# Designing a minibinder for general odorant-binding protein 70

An aspartate sits directly beside a phenylalanine on one helix of general odorant-binding protein 70 from Diptera, placing a negative charge at the edge of a greasy surface. This protein, or possibly one domain of it, is the target for a 74-residue minibinder. All structures and binding outcomes here are computed, not measured.

Target: MERIKLIQVYVGIWDLNMKCLLHCVYAKNNAIDKNGWPTLDGLVDFYSGGVNEHGFFMATLRSVNLCLRAVTNKYHVNRRQLPEKGESCDLAFDVFDCISDQITGYCLDQYKA

Starting design: NEEEEEEEELIEELIEEYAARLASKLASASSPDEAYEAFMEVLEELREEVAPRFPYPPPTLIFILRAVFRKFLQ

Structure prediction before any mutation:
Amino acid sequence: MERIKLIQVYVGIWDLNMKCLLHCVYAKNNAIDKNGWPTLDGLVDFYSGGVNEHGFFMATLRSVNLCLRAVTNKYHVNRRQLPEKGESCDLAFDVFDCISDQITGYCLDQYKA
Amino acid sequence: NEEEEEEEELIEELIEEYAARLASKLASASSPDEAYEAFMEVLEELREEVAPRFPYPPPTLIFILRAVFRKFLQ
């Protein structure tokens, strides 16, 4: 079975996409608050968990903080309000994509220094 | 240089392998909880494969995982 067909079947059966899977992962790891917003502390714990290096922890903290600001600006959202239906999945992916990019950039700088 | 080329090729192979592996496990998932467990299983398998093979395992793991997810969104 081809990879593309498997993805399409999964989405169709579940009305679930990969962005909503990320939201579920964050929620189950206590990185989503009751209003559906990713949290600073939860995401830092998620991305820095299992790594006991101060520099990486600080890079993670900076990356999460930066990315949460960027996502807030992109969606023009008030964190006191529930996100629009569907926005929480898009938010989760954008946060994941941003944090992954920032952490990779930090480690490339350390590798090449 | 040749070492960077070899590492990039290995990373690309891992991306393709784990994208296929995740797709296969998700195709078998019948609930959101099962999809979550499939994701966590793939993540753990990738972490174990990356740890002994790369000089910076945590960011390498994160990079590959991002690329795997981006393949599903195209």

The starting model presents the binder's third helix to target Phe96 and Asp97, and its second helix to target Val25 and Lys28. Mutations are always in the binder. Each mutant is compared with the parent sequence, meaning the best design so far, and is discarded unless stated otherwise.

## Asp33Phe

Problem: Asp33Phe is predicted to impair recognition of the target. True?

Solution: True, modelled recognition is impaired. Asp33, on helix 2, only grazes target Lys28, and the mutant has no reliable pose. Losing a negative charge near that lysine may be the cost.

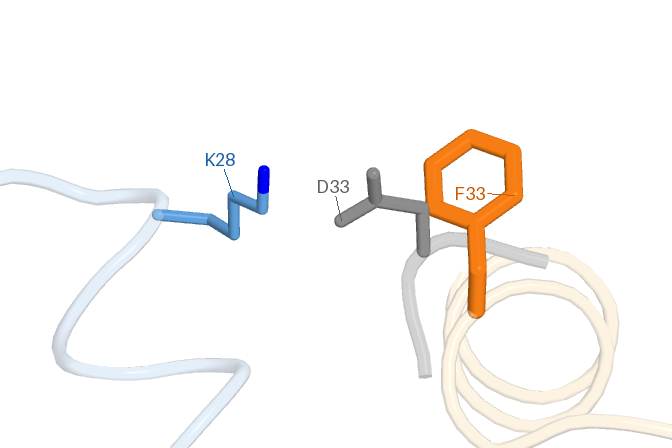
Asp33Phe near target Lys28, with the old side chain gray, the new one orange and target residues blue. Here and below, any dashes link polar atoms that lie close in one sampled model; the description keeps to bonds found in a majority of the models.

## Leu26Met+Ala29Gln+Arg66Lys+Leu73Ile

Problem: Does the Leu26Met+Ala29Gln+Arg66Lys+Leu73Ile mutant show enhanced predicted affinity over the parent sequence?

Solution: No, predicted affinity is diminished. In the parent, Leu26 touches target Met18, Ala29 brushes target Trp14, and Leu73 meets target Lys19 and Phe93. Arg66, on helix 3, forms salt bridges with target Asp97 and Asp101. The mutant's placement is uncertain, and no single mutation can be blamed.

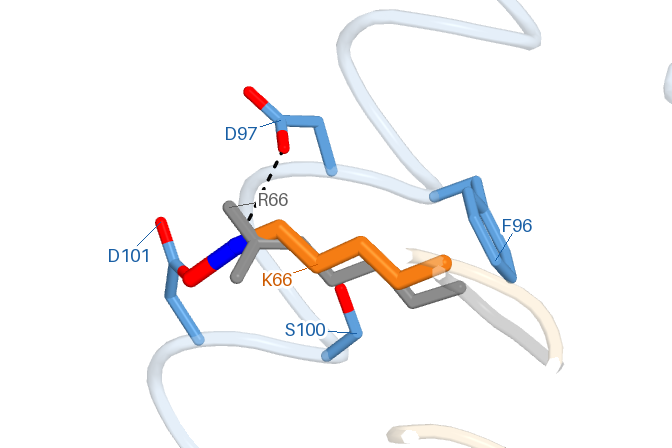
Arg66Lys beside target Phe96, Asp97, Ser100 and Asp101.

## Ile11Ala+Phe63Tyr+Phe72Leu+Leu73Val

Problem: If Ile11Ala+Phe63Tyr+Phe72Leu+Leu73Val were made, would you expect a stronger or weaker binder?

Solution: Much stronger, by prediction, and this becomes the parent sequence. Position 11 stays off the interface, Tyr63 keeps the contact with target Thr104, and Leu72 keeps target Met18. Val73 retains target Phe93 while trading Lys19 for Met18, and binder Ile62 gains target Phe56. Smaller side chains may seat the end of helix 3 better, though the credit belongs to the set.

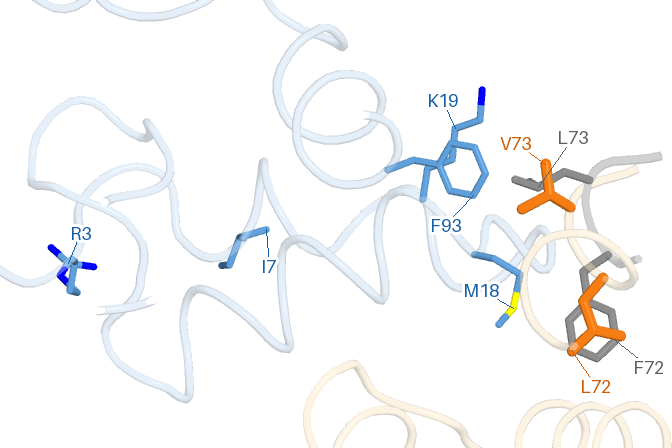
Leu73Val and Phe72Leu near target Met18, Lys19 and Phe93.

## Leu65Pro

Problem: Is Leu65Pro expected to let the binder engage the target more strongly?

Solution: No, far less strongly in the model. Leu65 rests against target Phe96, and no dependable pose survives its replacement. Proline lacks the backbone hydrogen a helix needs, so it probably distorts helix 3.

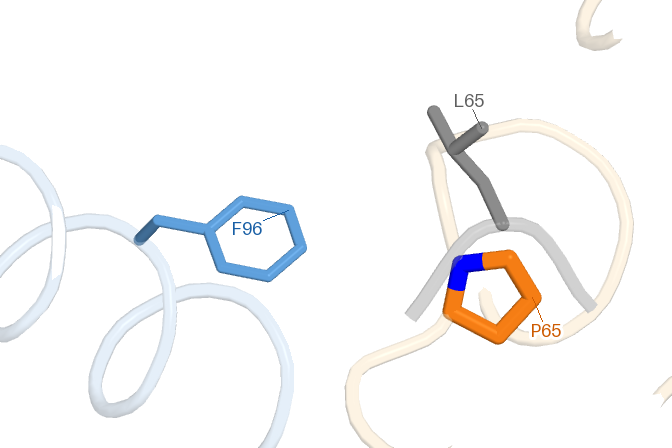
Leu65Pro next to target Phe96.

## Leu72Trp

Problem: Will the target be bound less tightly after Leu72Trp, according to the prediction?

Solution: Yes, predicted binding is much less tight. Leu72 lies against target Met18, whereas the mutant cannot be placed with confidence. The broad indole ring may be too bulky here.

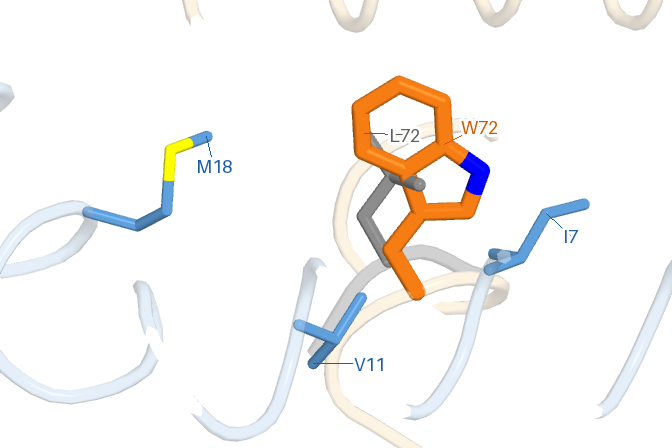
Leu72Trp near target Ile7, Val11 and Met18.

## Glu7Met+Tyr36Ala+Pro59Leu+Arg66Glu

Problem: Glu7Met+Tyr36Ala+Pro59Leu+Arg66Glu would impair modelled recognition. True?

Solution: True, predicted recognition is severely impaired. Position 7 stays off the interface. Ala36 loses the tyrosine's hydrogen bond to target Asn29, and Leu59 trades target Phe56 for Tyr111. Glu66 loses all the arginine's contacts, plausibly repelled by target Asp97 and Asp101. The binder shifts, and a new salt bridge from its Glu37 to target Lys28 does not compensate.

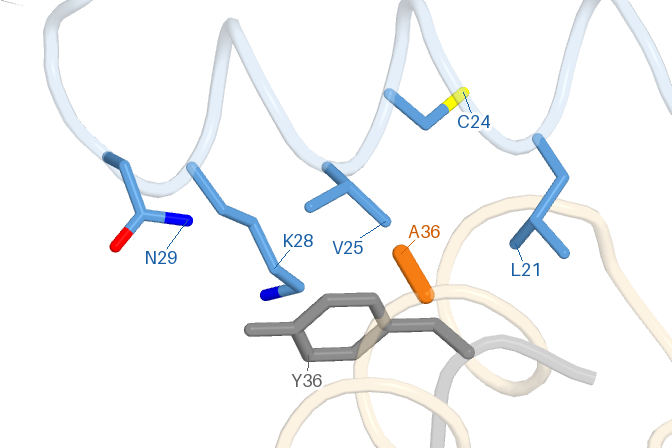
Tyr36Ala near target Cys24, Val25, Lys28 and Asn29.

## Asp33Thr

Problem: Does the Asp33Thr mutant show enhanced computed affinity over the parent sequence?

Solution: No, computed affinity is diminished. In this parent, Asp33 forms a salt bridge with target Lys28, while neutral threonine makes no lasting contact. Binder Pro59 gains target Tyr111, but the lost charge pair seems to matter more.

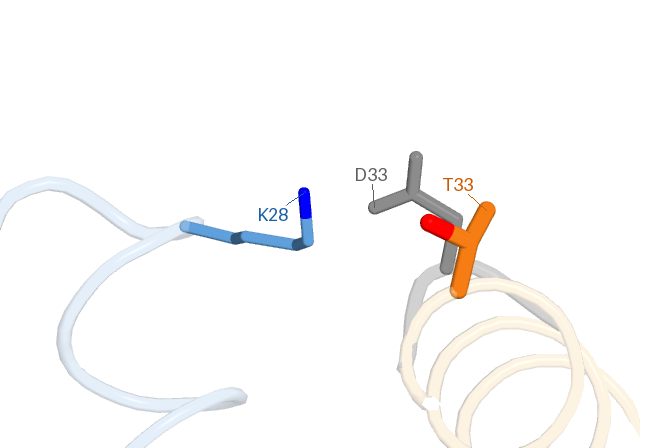
Asp33Thr near target Lys28.

## Ser30Gln+Asp33Leu+Phe69Tyr+Leu72Lys

Problem: With Ser30Gln+Asp33Leu+Phe69Tyr+Leu72Lys, would you predict a stronger or weaker binder?

Solution: Far weaker, as modelled, with no trustworthy pose. Ser30 is a loop residue without steady contact, but Asp33Leu removes the partner of target Lys28. Tyr69 and Lys72 bring polar groups to positions facing greasy target Met18, Leu22 and Phe96. Any of these could contribute.

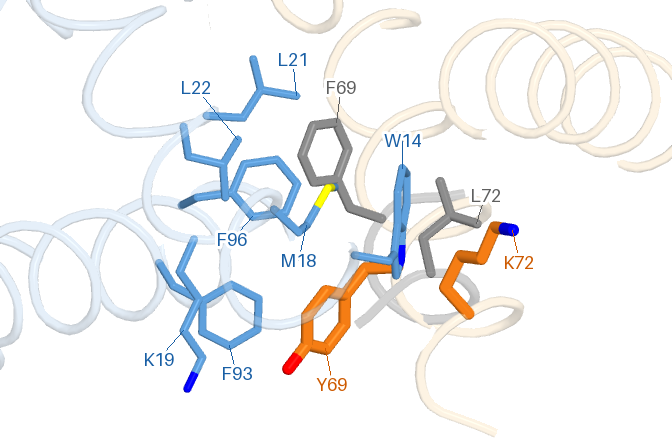
Phe69Tyr and Leu72Lys near target Met18, Leu22 and Phe96.

## Glu7Arg+Phe39Met+Tyr63Met+Arg66Asn

Problem: Is Glu7Arg+Phe39Met+Tyr63Met+Arg66Asn predicted to let the binder engage more strongly?

Solution: No, much less strongly in the prediction, and the pose is unresolved. Glu7 has no steady partner, but Phe39 covers target Leu21 and Val25, and Tyr63 covers target Thr104. Short, neutral Asn66 cannot reproduce arginine's salt bridges, one plausible cause among several.

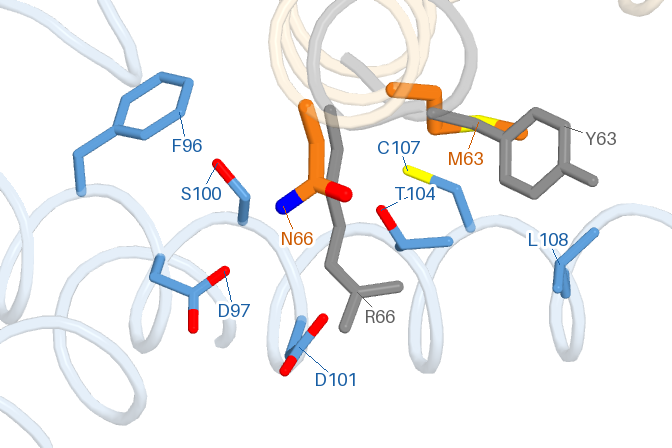
Arg66Asn and Tyr63Met near target Asp97, Asp101 and Thr104.

## Val73Trp

Problem: Will the modelled binder hold the target less tightly after Val73Trp?

Solution: Yes, far less tightly in the model. Val73 fits against target Met18 and Phe93, and the mutant finds no convincing placement. As at position 72, tryptophan probably crowds the end of helix 3.

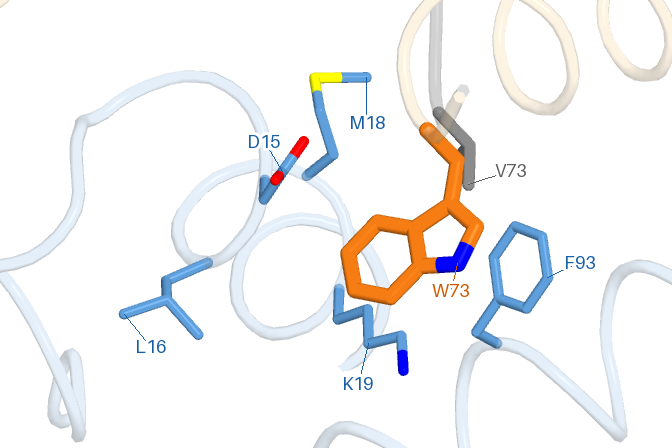
Val73Trp near target Met18, Lys19 and Phe93.

## Ala27Ser+Arg66Lys+Phe69Leu+Val73Leu

Problem: Ala27Ser+Arg66Lys+Phe69Leu+Val73Leu is expected to impair recognition. True?

Solution: True, predicted recognition is greatly impaired. Position 27 remains out of contact, and Leu69 and Leu73 keep their predecessors' partners. Lys66 retains both salt bridges but loses the packing against target Asp101 and the hydrogen bond to the backbone of target Asp97. Binder Leu26 leaves target Met18, while binder Ile62 gains target Tyr47. These modest differences do not clearly explain so large a drop.

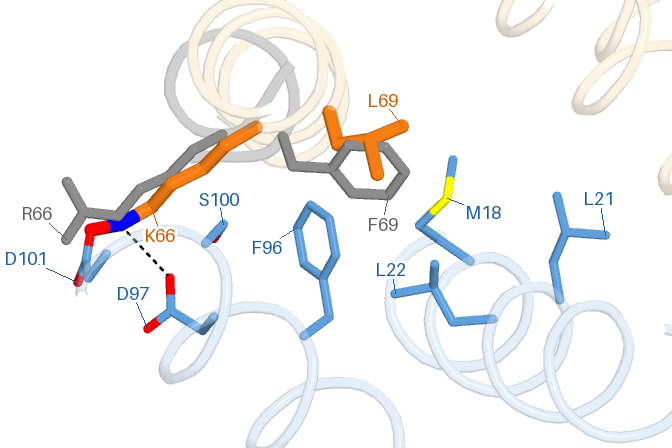
Arg66Lys and Phe69Leu near target Met18, Phe96, Asp97 and Asp101.

## Arg70Tyr

Problem: Does the Arg70Tyr mutant show enhanced predicted affinity?

Solution: No, predicted affinity is diminished. Tyr70, on helix 3, touches target Phe93 and hydrogen-bonds to target Asp97, but gives up arginine's salt bridge. Binder Arg66 also loses its hydrogen bond to the Asp97 backbone. This aspartate appears to prefer a charged partner.

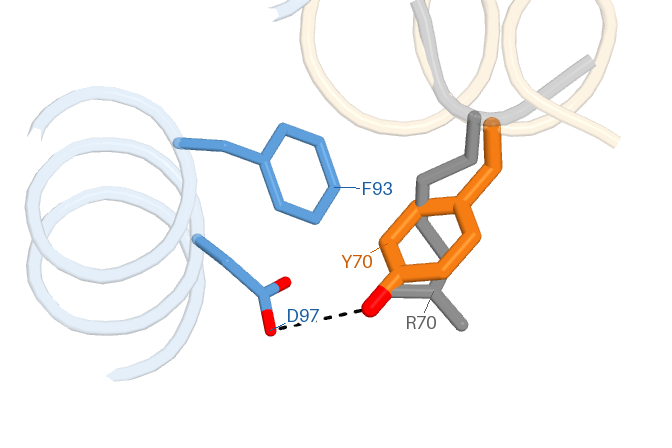
Arg70Tyr beside target Phe93 and Asp97.

## Pro55Glu+Ile62Tyr+Leu72Ile+Val73Ala

Problem: If Pro55Glu+Ile62Tyr+Leu72Ile+Val73Ala were made, would the model call it a stronger or weaker binder?

Solution: Weaker, by prediction, with a shifted pose. Loop position 55 stays clear of the target, and Ile72 keeps target Met18. Tyr62 reaches target Tyr47 but loses Ile103, while Ala73 lets go of target Met18 and Phe93. Alanine may be too small, though its effect is not isolated.

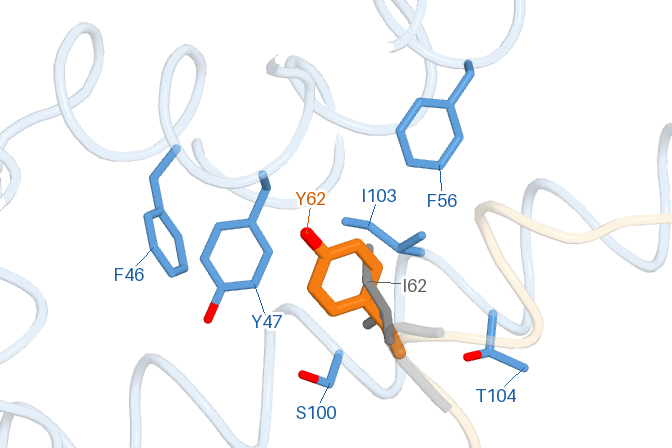
Ile62Tyr near target Tyr47, Phe56, Ser100 and Ile103.

## Tyr36Phe+Pro58Val+Tyr63Arg+Leu72Phe

Problem: Should Tyr36Phe+Pro58Val+Tyr63Arg+Leu72Phe let the modelled binder engage more strongly?

Solution: No, predicted engagement is far weaker. Phe36 lacks the hydroxyl that bonds to target Asn29, although it adds target Cys24. Val58, Arg63 and Phe72 keep the old partners, but binder Leu26 loses target Leu21 and binder Ile62 loses target Phe56. The missing hydrogen bond and looser packing may both count.

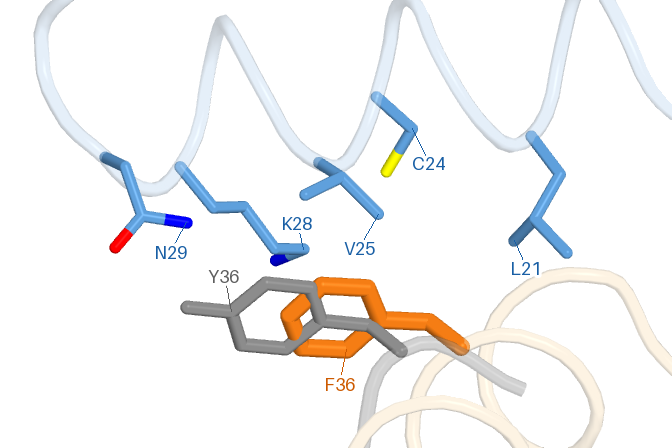
Tyr36Phe near target Cys24, Val25, Lys28 and Asn29.

## Arg66Lys

Problem: Is the target predicted to be bound less tightly after Arg66Lys alone?

Solution: Yes, much less tightly in the model, with no reliable pose. Arg66 lies along target Phe96 and Ser100, pairs with target Asp97 and Asp101, and bonds to the Asp97 backbone. Lysine keeps the charge, so arginine's reach and flat, hydrogen-bonding guanidinium group probably matter. This mutation may also account for the earlier losses that included it.

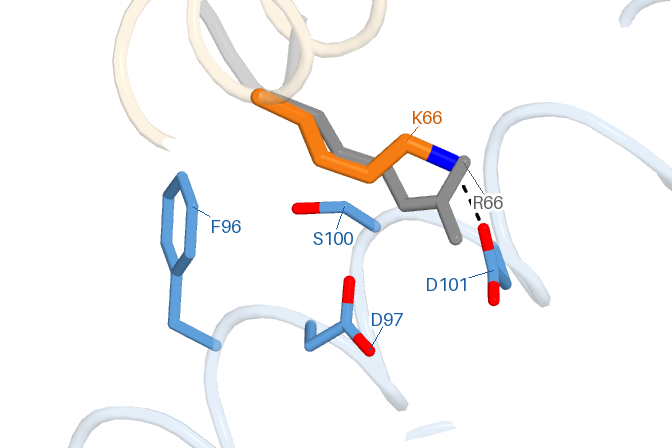
Arg66Lys beside target Phe96, Asp97, Ser100 and Asp101.

## Ser28Asp+Tyr56Ala+Tyr63Leu+Val73Leu

Problem: Ser28Asp+Tyr56Ala+Tyr63Leu+Val73Leu would impair computed recognition. True?

Solution: True, computed recognition is heavily impaired. Position 28 makes no steady contact, Leu63 adds target Leu108 to Thr104, and Leu73 keeps valine's partners. The clear loss is in the loop, where Ala56 no longer reaches target Tyr111. That aromatic pairing may be valuable, but it is not tested alone.

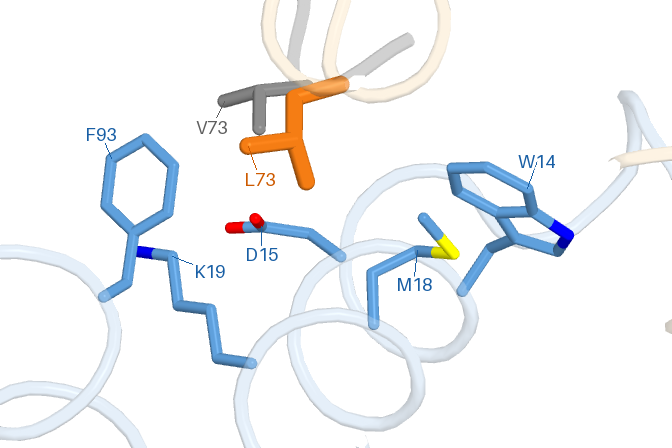
Val73Leu near target Met18, Lys19 and Phe93.

## Glu7Ser+Pro58Asp+Leu65Lys+Leu72Arg

Problem: Does the Glu7Ser+Pro58Asp+Leu65Lys+Leu72Arg mutant show enhanced modelled affinity?

Solution: No, modelled affinity is sharply diminished, and no pose is credible. Glu7 lies off the interface, but Pro58 touches target Val51 and Phe56, Leu65 touches target Phe96, and Leu72 touches target Met18. Burying charges against these nonpolar partners is likely to be costly.

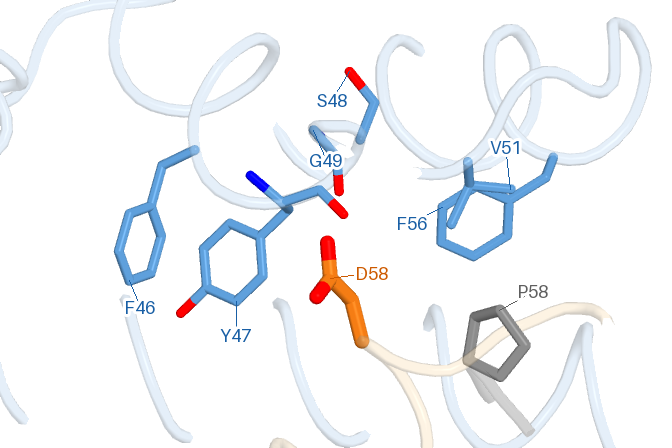
Pro58Asp near target Tyr47, Val51 and Phe56.

## Phe69Val

Problem: If Phe69Val were made, would you expect a stronger or weaker binder?

Solution: Stronger, by prediction, and the mutation is kept. Val69 retains target Met18 and Phe96 but releases Leu22. The pose shifts: binder Phe39 gains target Met18 and Leu22, binder Ile62 gains target Tyr47, and binder Leu26 leaves Met18. The smaller side chain seems to make room for helix 2. Leucine here was tested only alongside Arg66Lys and other mutations, so its own effect is unknown.

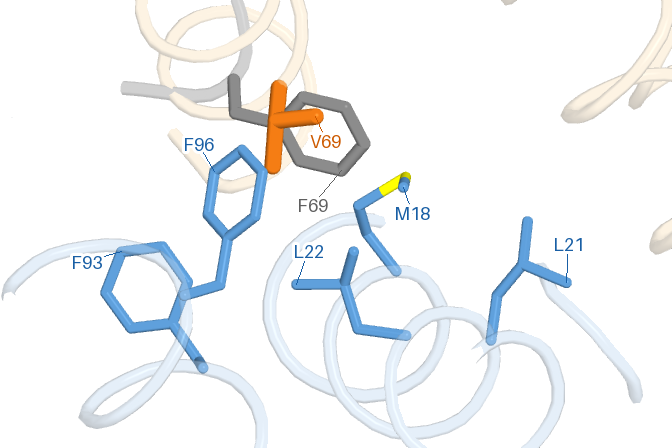
Phe69Val near target Met18, Leu22 and Phe96.

## What this target wants

The best design overall carries Ile11Ala+Phe63Tyr+Phe69Val+Phe72Leu+Leu73Val. It has a confidently modelled interface and is predicted to bind far better than the starting design.

Final design: NEEEEEEEELAEELIEEYAARLASKLASASSPDEAYEAFMEVLEELREEVAPRFPYPPPTLIYILRAVVRKLVQ

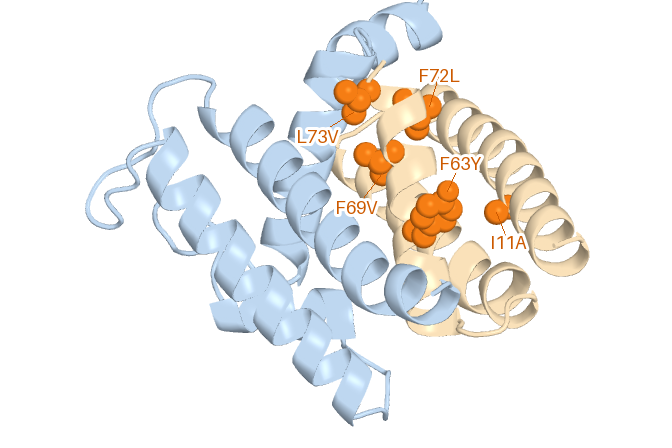
The final complex, with the target pale blue, the binder pale orange and side chains that differ from the start as orange spheres.

The predictions favor arginine at binder position 66, facing target Asp97 and Asp101, with Arg70 also pairing with Asp97. They likewise favor binder Asp33 opposite target Lys28.

Around target Met18, Phe93 and Phe96, they favor modest nonpolar side chains: binder Leu65, Val69, Leu72 and Val73, with Phe39 reaching in from helix 2. Binder Tyr36 bonds to target Asn29, Tyr56 meets target Tyr111, and Pro58, Pro59, Ile62 and Tyr63 cover the patch around target Phe56 and Thr104. Evidence for these last positions and Phe39 comes only from contacts and combined mutations.

The predictions argue against replacing Arg66, even with lysine, removing the charge at 33 or 70, putting proline at 65, or putting tryptophan at 72 or 73. Less directly, they also disfavor charged side chains against the target's greasy patches.